# A nanobody against toxin CcdB

The surface of CcdB that this nanobody covers has two parts: a loop between strands that carries a phenylalanine, and a serine-containing stretch leading into a helix. CcdB is a toxin from Enterobacterales that poisons DNA gyrase. Every structure and binding effect described here comes from computation, not experiment.

Target sequence: MCFQFDVYRNPSDRTLEYQPYFMIIQHDFYDDLSTRLIVPLSYHNHLRGHSNAATPLVNIEFQTYFLNTANITHVETKKLNNKNYVCNLRSARSSVLAGIDALITNT

Starting nanobody: EVQLVESGGGLVQTGDSLRLSCAASGSLSSDSTMAWFRQAPGKQRELVARVRYDGRADYADFAKVRFTISRDTAKQTVYLQMSSLRPEDTAVYYCAVQDYPGLYWGQGTQVTVSS

The two are predicted to dock like this:
């Protein structure tokens, strides 16, 4: 079972080099869906030159990453593997929501 | 801002034990993780052990048998009990705290193990 703000290691060899993790942003109320909305965590600020609110920083395994909010996507729930689970970042909730809001509304 | 104060390092002989301590100033959340890293001369800094707020710990392979990490959440202090010390354990040992949004490092404490 997975929860909102759970962070997983990215299993994809193609993107692992610059996006080592992803975070579940989908609310737990919708836990019966076959997919989960996610945001990748990356080494690079993909929105350089825009508001810092849109690319909040998080710390995973004692290193700092950008929340790549411009790349909101999904994964199939059945493909989430507990061996790749890292942590839950519920404490980042306000920053994650602000980052999504900044990208969507620019207000 | 969290400040970290390490203590307990020093010069010891092969086979001795040492206990390192690190006290954090300020409040840490229940999502915080405290850790010990070490850096030997000419090598990269490496994780020794980490401990979560709930007491769950993870160890590097070299540390699993000989070292024990523990955390006192009331005192906001992390400990590293090192046993059966070997010359290859000689390094500067750094305390670290990860507590969103912050990542904090101590100044380090020298541990030297003579043969």
């Amino acid at each position: 079972m997975c929860f909102q703000f759970d962070v997983y290691r990215n299993p994809s060899d193609r993107t692992l080099e610059y996006q080592p993790y992803f975070m579940i942003i989908q609310h737990d109320f919708y836990d019966d869906l076959s997919t989960r909305l996610i945001v990748p965590l990356s080494y690079h600020n993909h929105l350089r030159g825009h508001s810092n609110a849109a690319t909040p920083l998080v710390n995973i395994e004692f290193q700092t990453y950008f929340l790549n909010t411009a790349n909101i996507t999904h994964v199939e729930t059945k493909k989430l593997n507990n061996k790749n689970y890292v942590c839950n970042l519920r404490s980042a909730r306000s920053s994650v929501l602000a980052g999504i809001d900044a990208l969507i509304t620019n207000t | 801002e969290v400040q970290l104060v390490e203590s307990g390092g020093g010069l010891v002989q092969t086979g001795d034990s040492l206990r390192l301590s690190c006290a954090a100033s300020g409040s840490l959340s229940s999502d915080s993780t405290m850790a010990w890293f070490r850096q030997a001369p000419g090598k990269q800094r490496e994780l020794v052990a980490r401990v979560r707020y709930d007491g769950r710990a993870d160890y590097a392979d070299f540390a699993k048998v000989r070292f024990t990490i523990s955390r006192d959440t009331a005192k906001q202090t992390v400990y590293l009990q090192m046993s059966s010390l070997r010359p290859e354990d000689t390094a500067v040992y750094y305390c670290a705290v990860q507590d969103y949004p912050g990542l904090y490092w101590g100044q380090g404490t020298q541990v030297t193990v003579s043969s």

Numbering is sequential along each chain, with no antibody scheme. Each round alters the parent sequence, the best design so far, and substitutions carry forward only if the variant scores above it. Substituted positions always belong to the binder.

## CDR1 and CDR3 around target F62

Round 1. What do A96P and G102S do in CDR3, where A96 packs against target F62 and the G102 backbone hydrogen-bonds to target N59?

Prediction: The pair scores below the parent sequence, and no reliable binding position emerges. Proline restricts the backbone and serine is less flexible than glycine, so either could distort the loop.

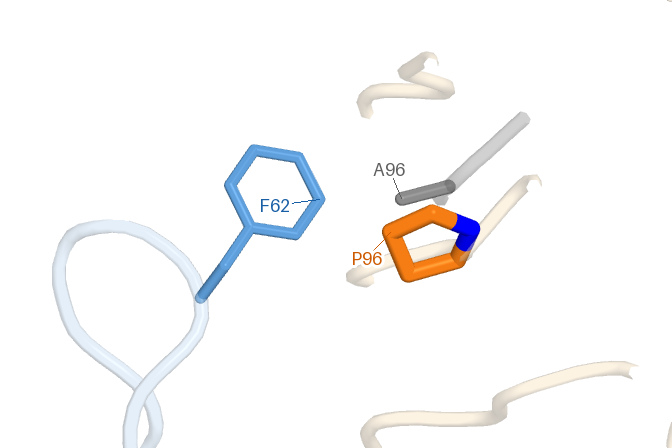
A96P beside target F62, with the old side chain gray, the new one orange and target residues blue. Here and below, any dashes link polar atoms that lie close in one sampled model; the text follows the consensus of the predictions, so the two can differ.

Round 2. D31 hydrogen-bonds to target S91, and L103 lies against target F62. What follows from D31G with L103G?

Prediction: Binding is predicted to diminish sharply, and the complex cannot be modelled with confidence. Losing both side chains probably costs a polar anchor and some hydrophobic cover.

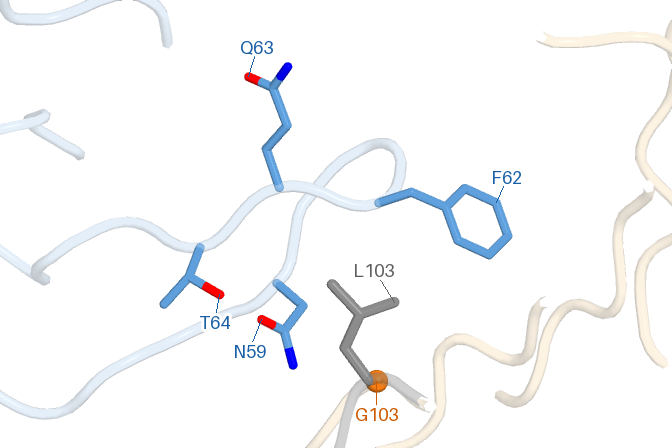
L103G, laid onto the parent's pose, near target N59, F62 and Q63.

Round 3. How do G102T and L103M fare, given that G102 bonds to target N59 and L103 touches target F62?

Prediction: They score far below the parent sequence, with no dependable pose. Branched threonine may strain the loop, or flexible methionine may fit the ring less snugly.

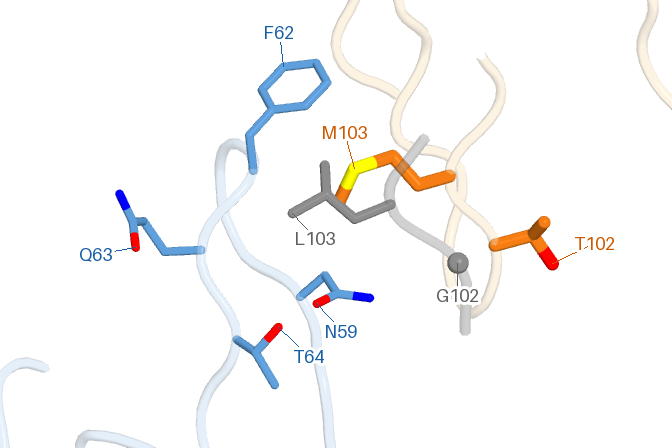
L103M and G102T near target N59, F62 and Q63.

Round 4. A35 sits against target F62, while G102 makes its backbone bond to target N59. What about A35V with G102N?

Prediction: The combination is predicted to be strongly deleterious, leaving the binder's placement uncertain. Valine could crowd the ring, although asparagine may share the blame.

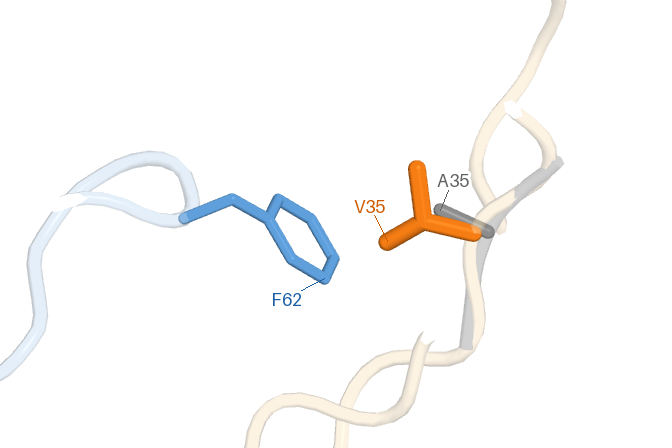
A35V, laid onto the parent's pose, beside target F62.

Round 5. Y100 packs on target S91 and A92 and hydrogen-bonds to target S95, while L103 meets target F62. What is the effect of Y100F plus L103F?

Prediction: This variant falls far below the parent sequence and has no convincing pose. F100 lacks tyrosine's hydrogen-bonding hydroxyl, and F103 may be too bulky.

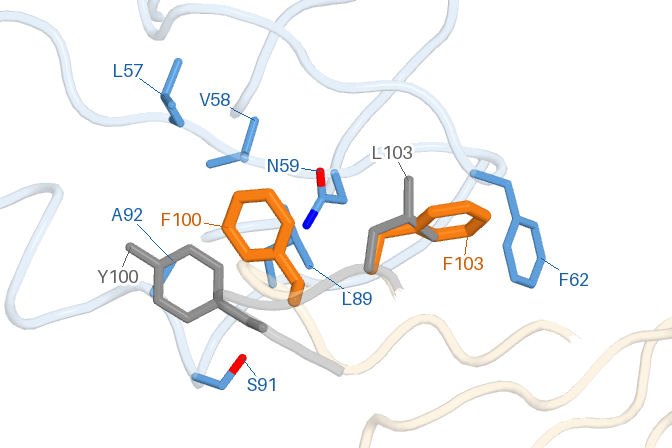
Y100F and L103F, laid onto the parent's pose, near target N59, F62, S91 and A92.

Round 6. T33 and A96 both contact target F62. What happens with T33L and A96G?

Prediction: Together they are predicted to boost binding, and both enter the parent sequence. L33 packs against target E61 and F62, while G96 only grazes the ring. The binder shifts: D31 reaches target Y85 and C87, Y100 leaves target S91 and A92, and R50 leaves target F62 and nears the like-charged target R9. A larger hydrophobic side chain on one side and more room on the other may seat the ring better, but neither substitution is tested alone.

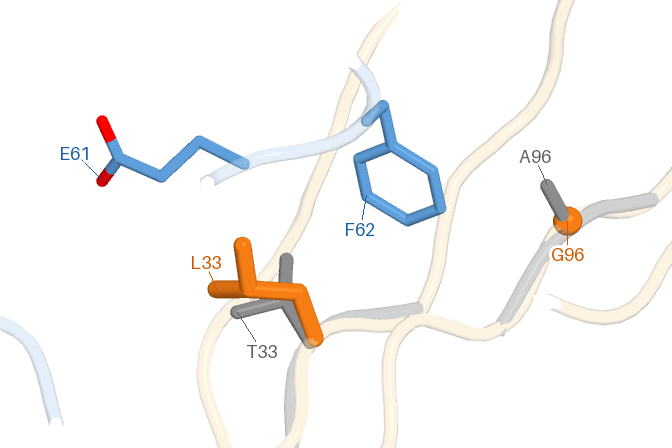
T33L and A96G by target E61 and F62, with the old binder laid onto the new pose.

## The middle of CDR3 and its neighbours

Round 7. Q98 packs on target N59 and F62 and hydrogen-bonds to their backbones, and P101 rests on target S91. Where do Q98I and P101N lead?

Prediction: They lead to a large predicted loss of binding and an unresolved pose. Isoleucine's side chain cannot hydrogen-bond, and removing proline may loosen the loop.

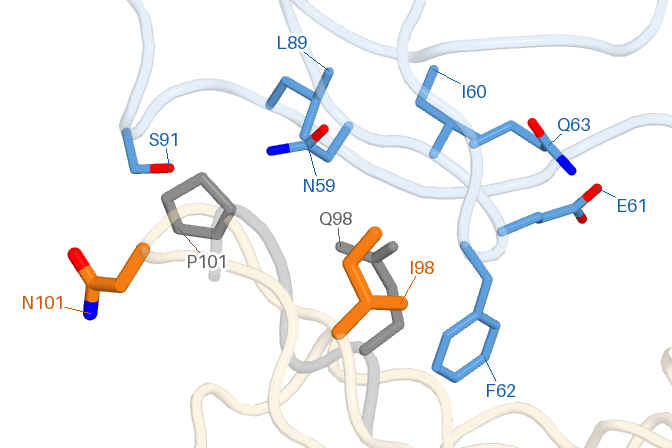
Q98I and P101N near target N59, F62 and S91.

Round 8. R52 in CDR2 lies near the like-charged target R9. Y100 now packs on target I60, C87 and L89 and bonds to the target E61 backbone. How does R52Q with Y100L compare?

Prediction: It scores far below the parent sequence, without a trustworthy pose. Any relief of charge repulsion is perhaps outweighed by losing tyrosine's ring and hydroxyl.

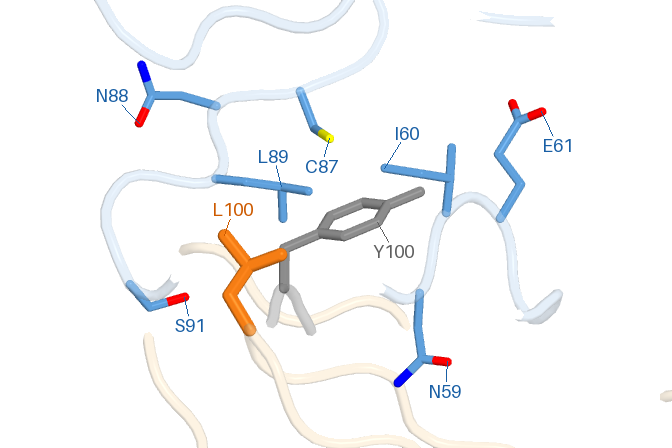
Y100L near target I60, E61, C87 and L89.

Round 9. With Y100 against target I60, C87 and L89, and P101 against target S91, what do Y100S and P101L do?

Prediction: The pair is predicted to be highly deleterious, and no clear binding mode appears. Serine keeps a hydroxyl but probably lacks the reach, while leucine gives up proline's rigidity.

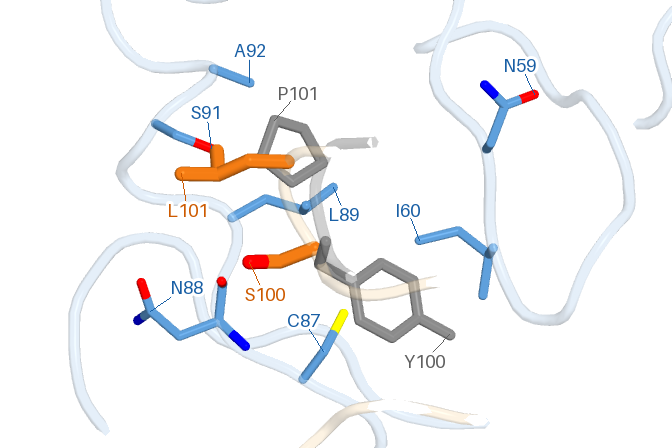
Y100S and P101L, laid onto the parent's pose, near target I60, C87, L89 and S91.

Round 10. L33 covers target E61 and F62, and Y100 spans target I60, C87 and L89. What comes of L33I with Y100V?

Prediction: The variant scores below the parent sequence. In a shifted pose, I33 touches only target F62 and V100 only target S91. P101 gains a backbone bond to target N59, but D31 loses target Y85 and C87. Both replacements branch close to the backbone and seem to cover less surface.

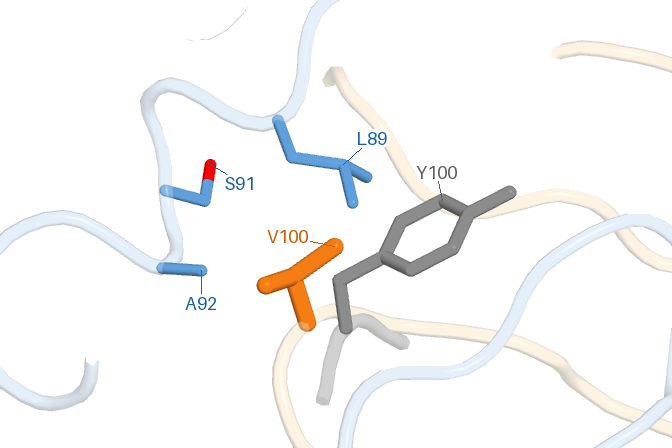
Y100V near target L89, S91 and A92, with the old binder laid onto the new pose.

## The target's N59 to Q63 segment

Round 11. L33 packs on target E61 and F62, and L103 on target N59 and F62. How are L33Q and L103V received?

Prediction: Modelled binding drops steeply, and the binder finds no well-defined position. Polar glutamine and short valine may each leave the phenylalanine less well enclosed.

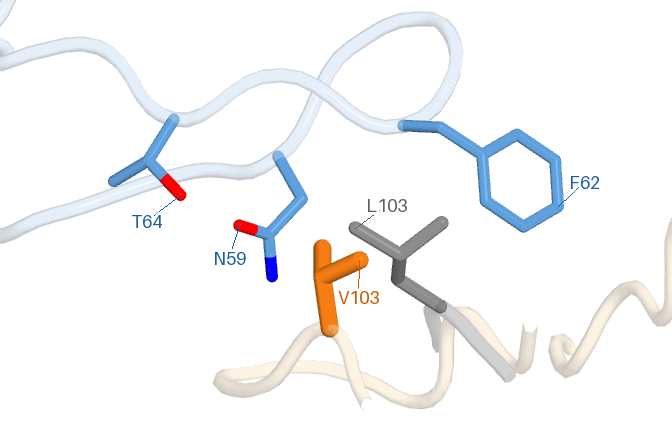
L103V near target N59, F62 and T64.

Round 12. Q98 bonds to the backbones of target N59 and F62, and L103 packs on the same residues. What do Q98N and L103I bring?

Prediction: They are predicted to be beneficial, and both carry forward. N98 keeps the backbone bonds, and I103 adds contact with target Q63. As the pose shifts, D31 trades target Y85 and C87 for hydrogen bonds to target R90 and S91, and Y100 leaves target I60. The gain may reflect this reseating and cannot be assigned to either substitution.

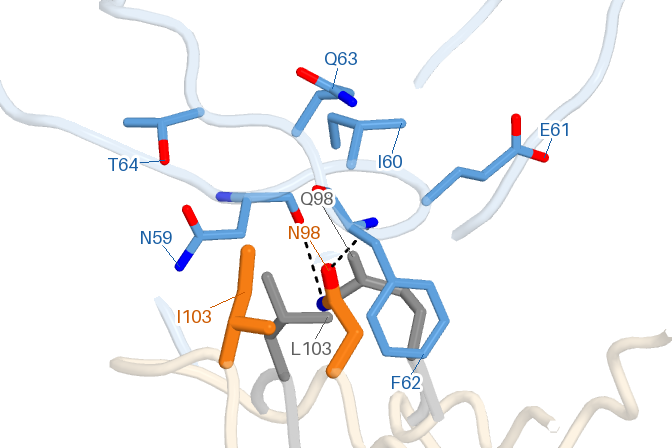
Q98N and L103I near target N59, F62 and Q63.

Round 13. L33 lies across target E61 and F62, while R52 now hydrogen-bonds to the target V86 backbone. What results from L33V with R52K?

Prediction: Although conservative, the pair scores far below the parent sequence. K52 keeps the backbone bond, and V33 retains target F62 but loses target E61. Shorter reach may matter, though so small a contact change hardly explains the size of the drop.

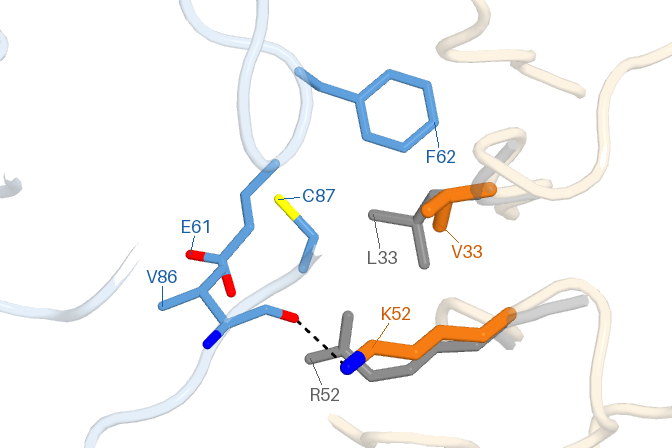
L33V and R52K near target E61, F62 and V86.

Round 14. G102 now makes only glancing contact with target N59. What does G102N do alone?

Prediction: It is predicted to diminish binding. N102 makes a backbone bond to target N59 while P101 loses its own, and Y100 gains contact with target V58. The contacts give no clear cause, but a loop shape that prefers glycine would fit every replacement tried here.

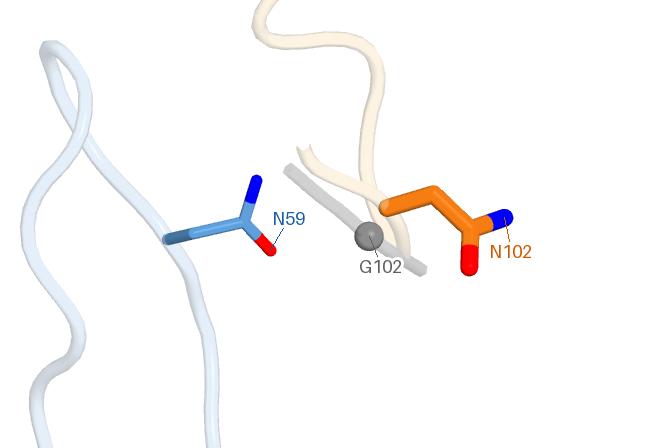
G102N beside target N59.

Round 15. N98 packs on target N59 and F62 and bonds to their backbones. How does N98E perform?

Prediction: It scores above the parent sequence and is retained. E98 extends its packing to target I60 and bonds to the backbones of target E61 and F62. In CDR2, R52 gains packing on target V86, and R56 engages target Y85 and V86. The carboxylate probably suits the loop's backbone NH groups, despite the acidic target E61 nearby.

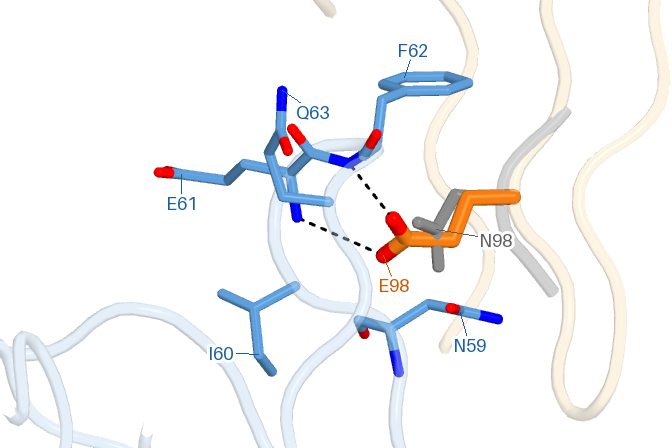
N98E near target N59, I60, E61 and F62.

## The target's Y85 to S91 stretch

Round 16. R56 packs on target Y85 and hydrogen-bonds to the target V86 backbone. What is the effect of R56Y?

Prediction: The substitution is predicted to be deleterious. Y56 makes no consistent contact, R52 loses its packing on target V86 and its salt bridge to target E61, and L33 also leaves target E61. Arginine's long, flexible hydrogen-bond donor may help hold this edge in place.

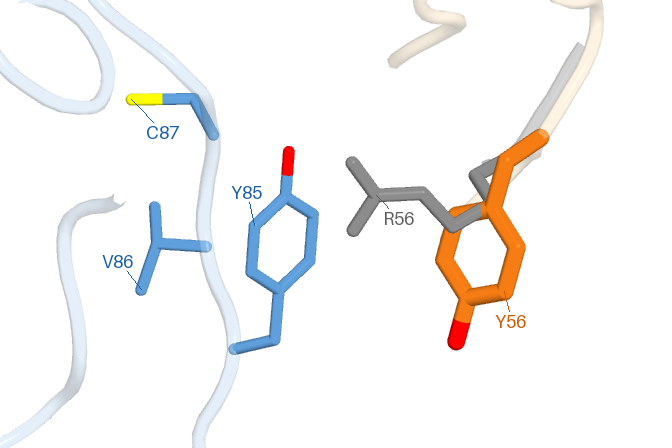
R56Y near target Y85, V86 and C87.

Round 17. D31 hydrogen-bonds to the backbones of target R90 and S91 and to the serine's side chain. What follows from D31Q?

Prediction: Computed binding falls markedly. Q31 bonds to the target N88 backbone instead, R56 loses target Y85 and V86, and R52 stops packing on target V86. A short carboxylate apparently gathers these neighbouring donors better than a longer, neutral amide.

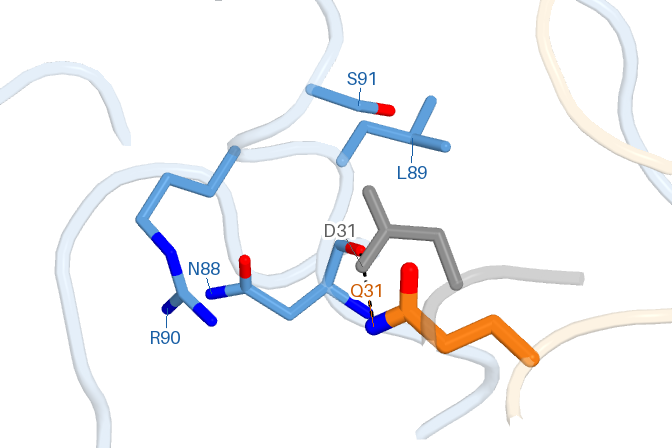
D31Q near target N88, R90 and S91.

## The whole interface

The best design is the round 15 variant, which carries T33L, A96G, Q98E and L103I. It scores far above the starting nanobody, and its interface is predicted with moderate confidence.

Final nanobody: EVQLVESGGGLVQTGDSLRLSCAASGSLSSDSLMAWFRQAPGKQRELVARVRYDGRADYADFAKVRFTISRDTAKQTVYLQMSSLRPEDTAVYYCGVEDYPGIYWGQGTQVTVSS

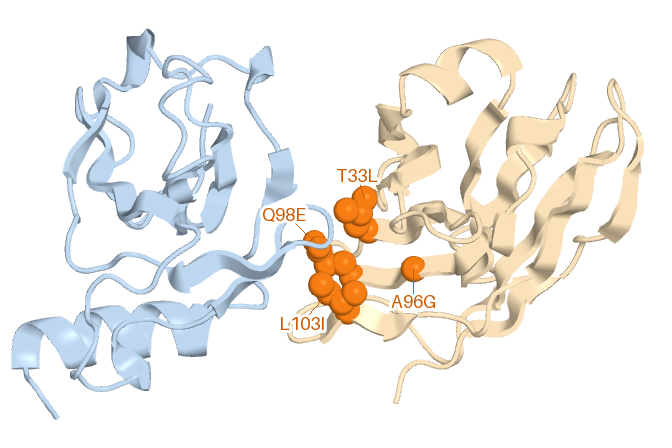
The final complex, with the target pale blue, the binder pale orange and side chains that differ from the start as orange spheres.

What does CcdB want from a binder? The predictions favor a hydrophobic enclosure for target F62, built from binder L33, A35, F37, I103 and W105, with glycine at 96. They favor carboxylates facing the target's backbone: binder E98 at target E61 and F62, and binder D31 at target R90 and S91. Binder R52 pairs with target E61 and, like binder R56, bonds to target V86. In CDR3, the favored loop keeps Y100 against target S91, A92 and S95, P101 bonded to target N59, and glycine at 102.

Single substitutions argue against glutamine at binder position 31, tyrosine at 56 and asparagine at 102. Paired substitutions argue, less directly, against replacing Y100 or P101, enlarging A35, putting a nonpolar residue at 98, or using shorter or polar side chains in place of L33 and shorter or aromatic ones at 103.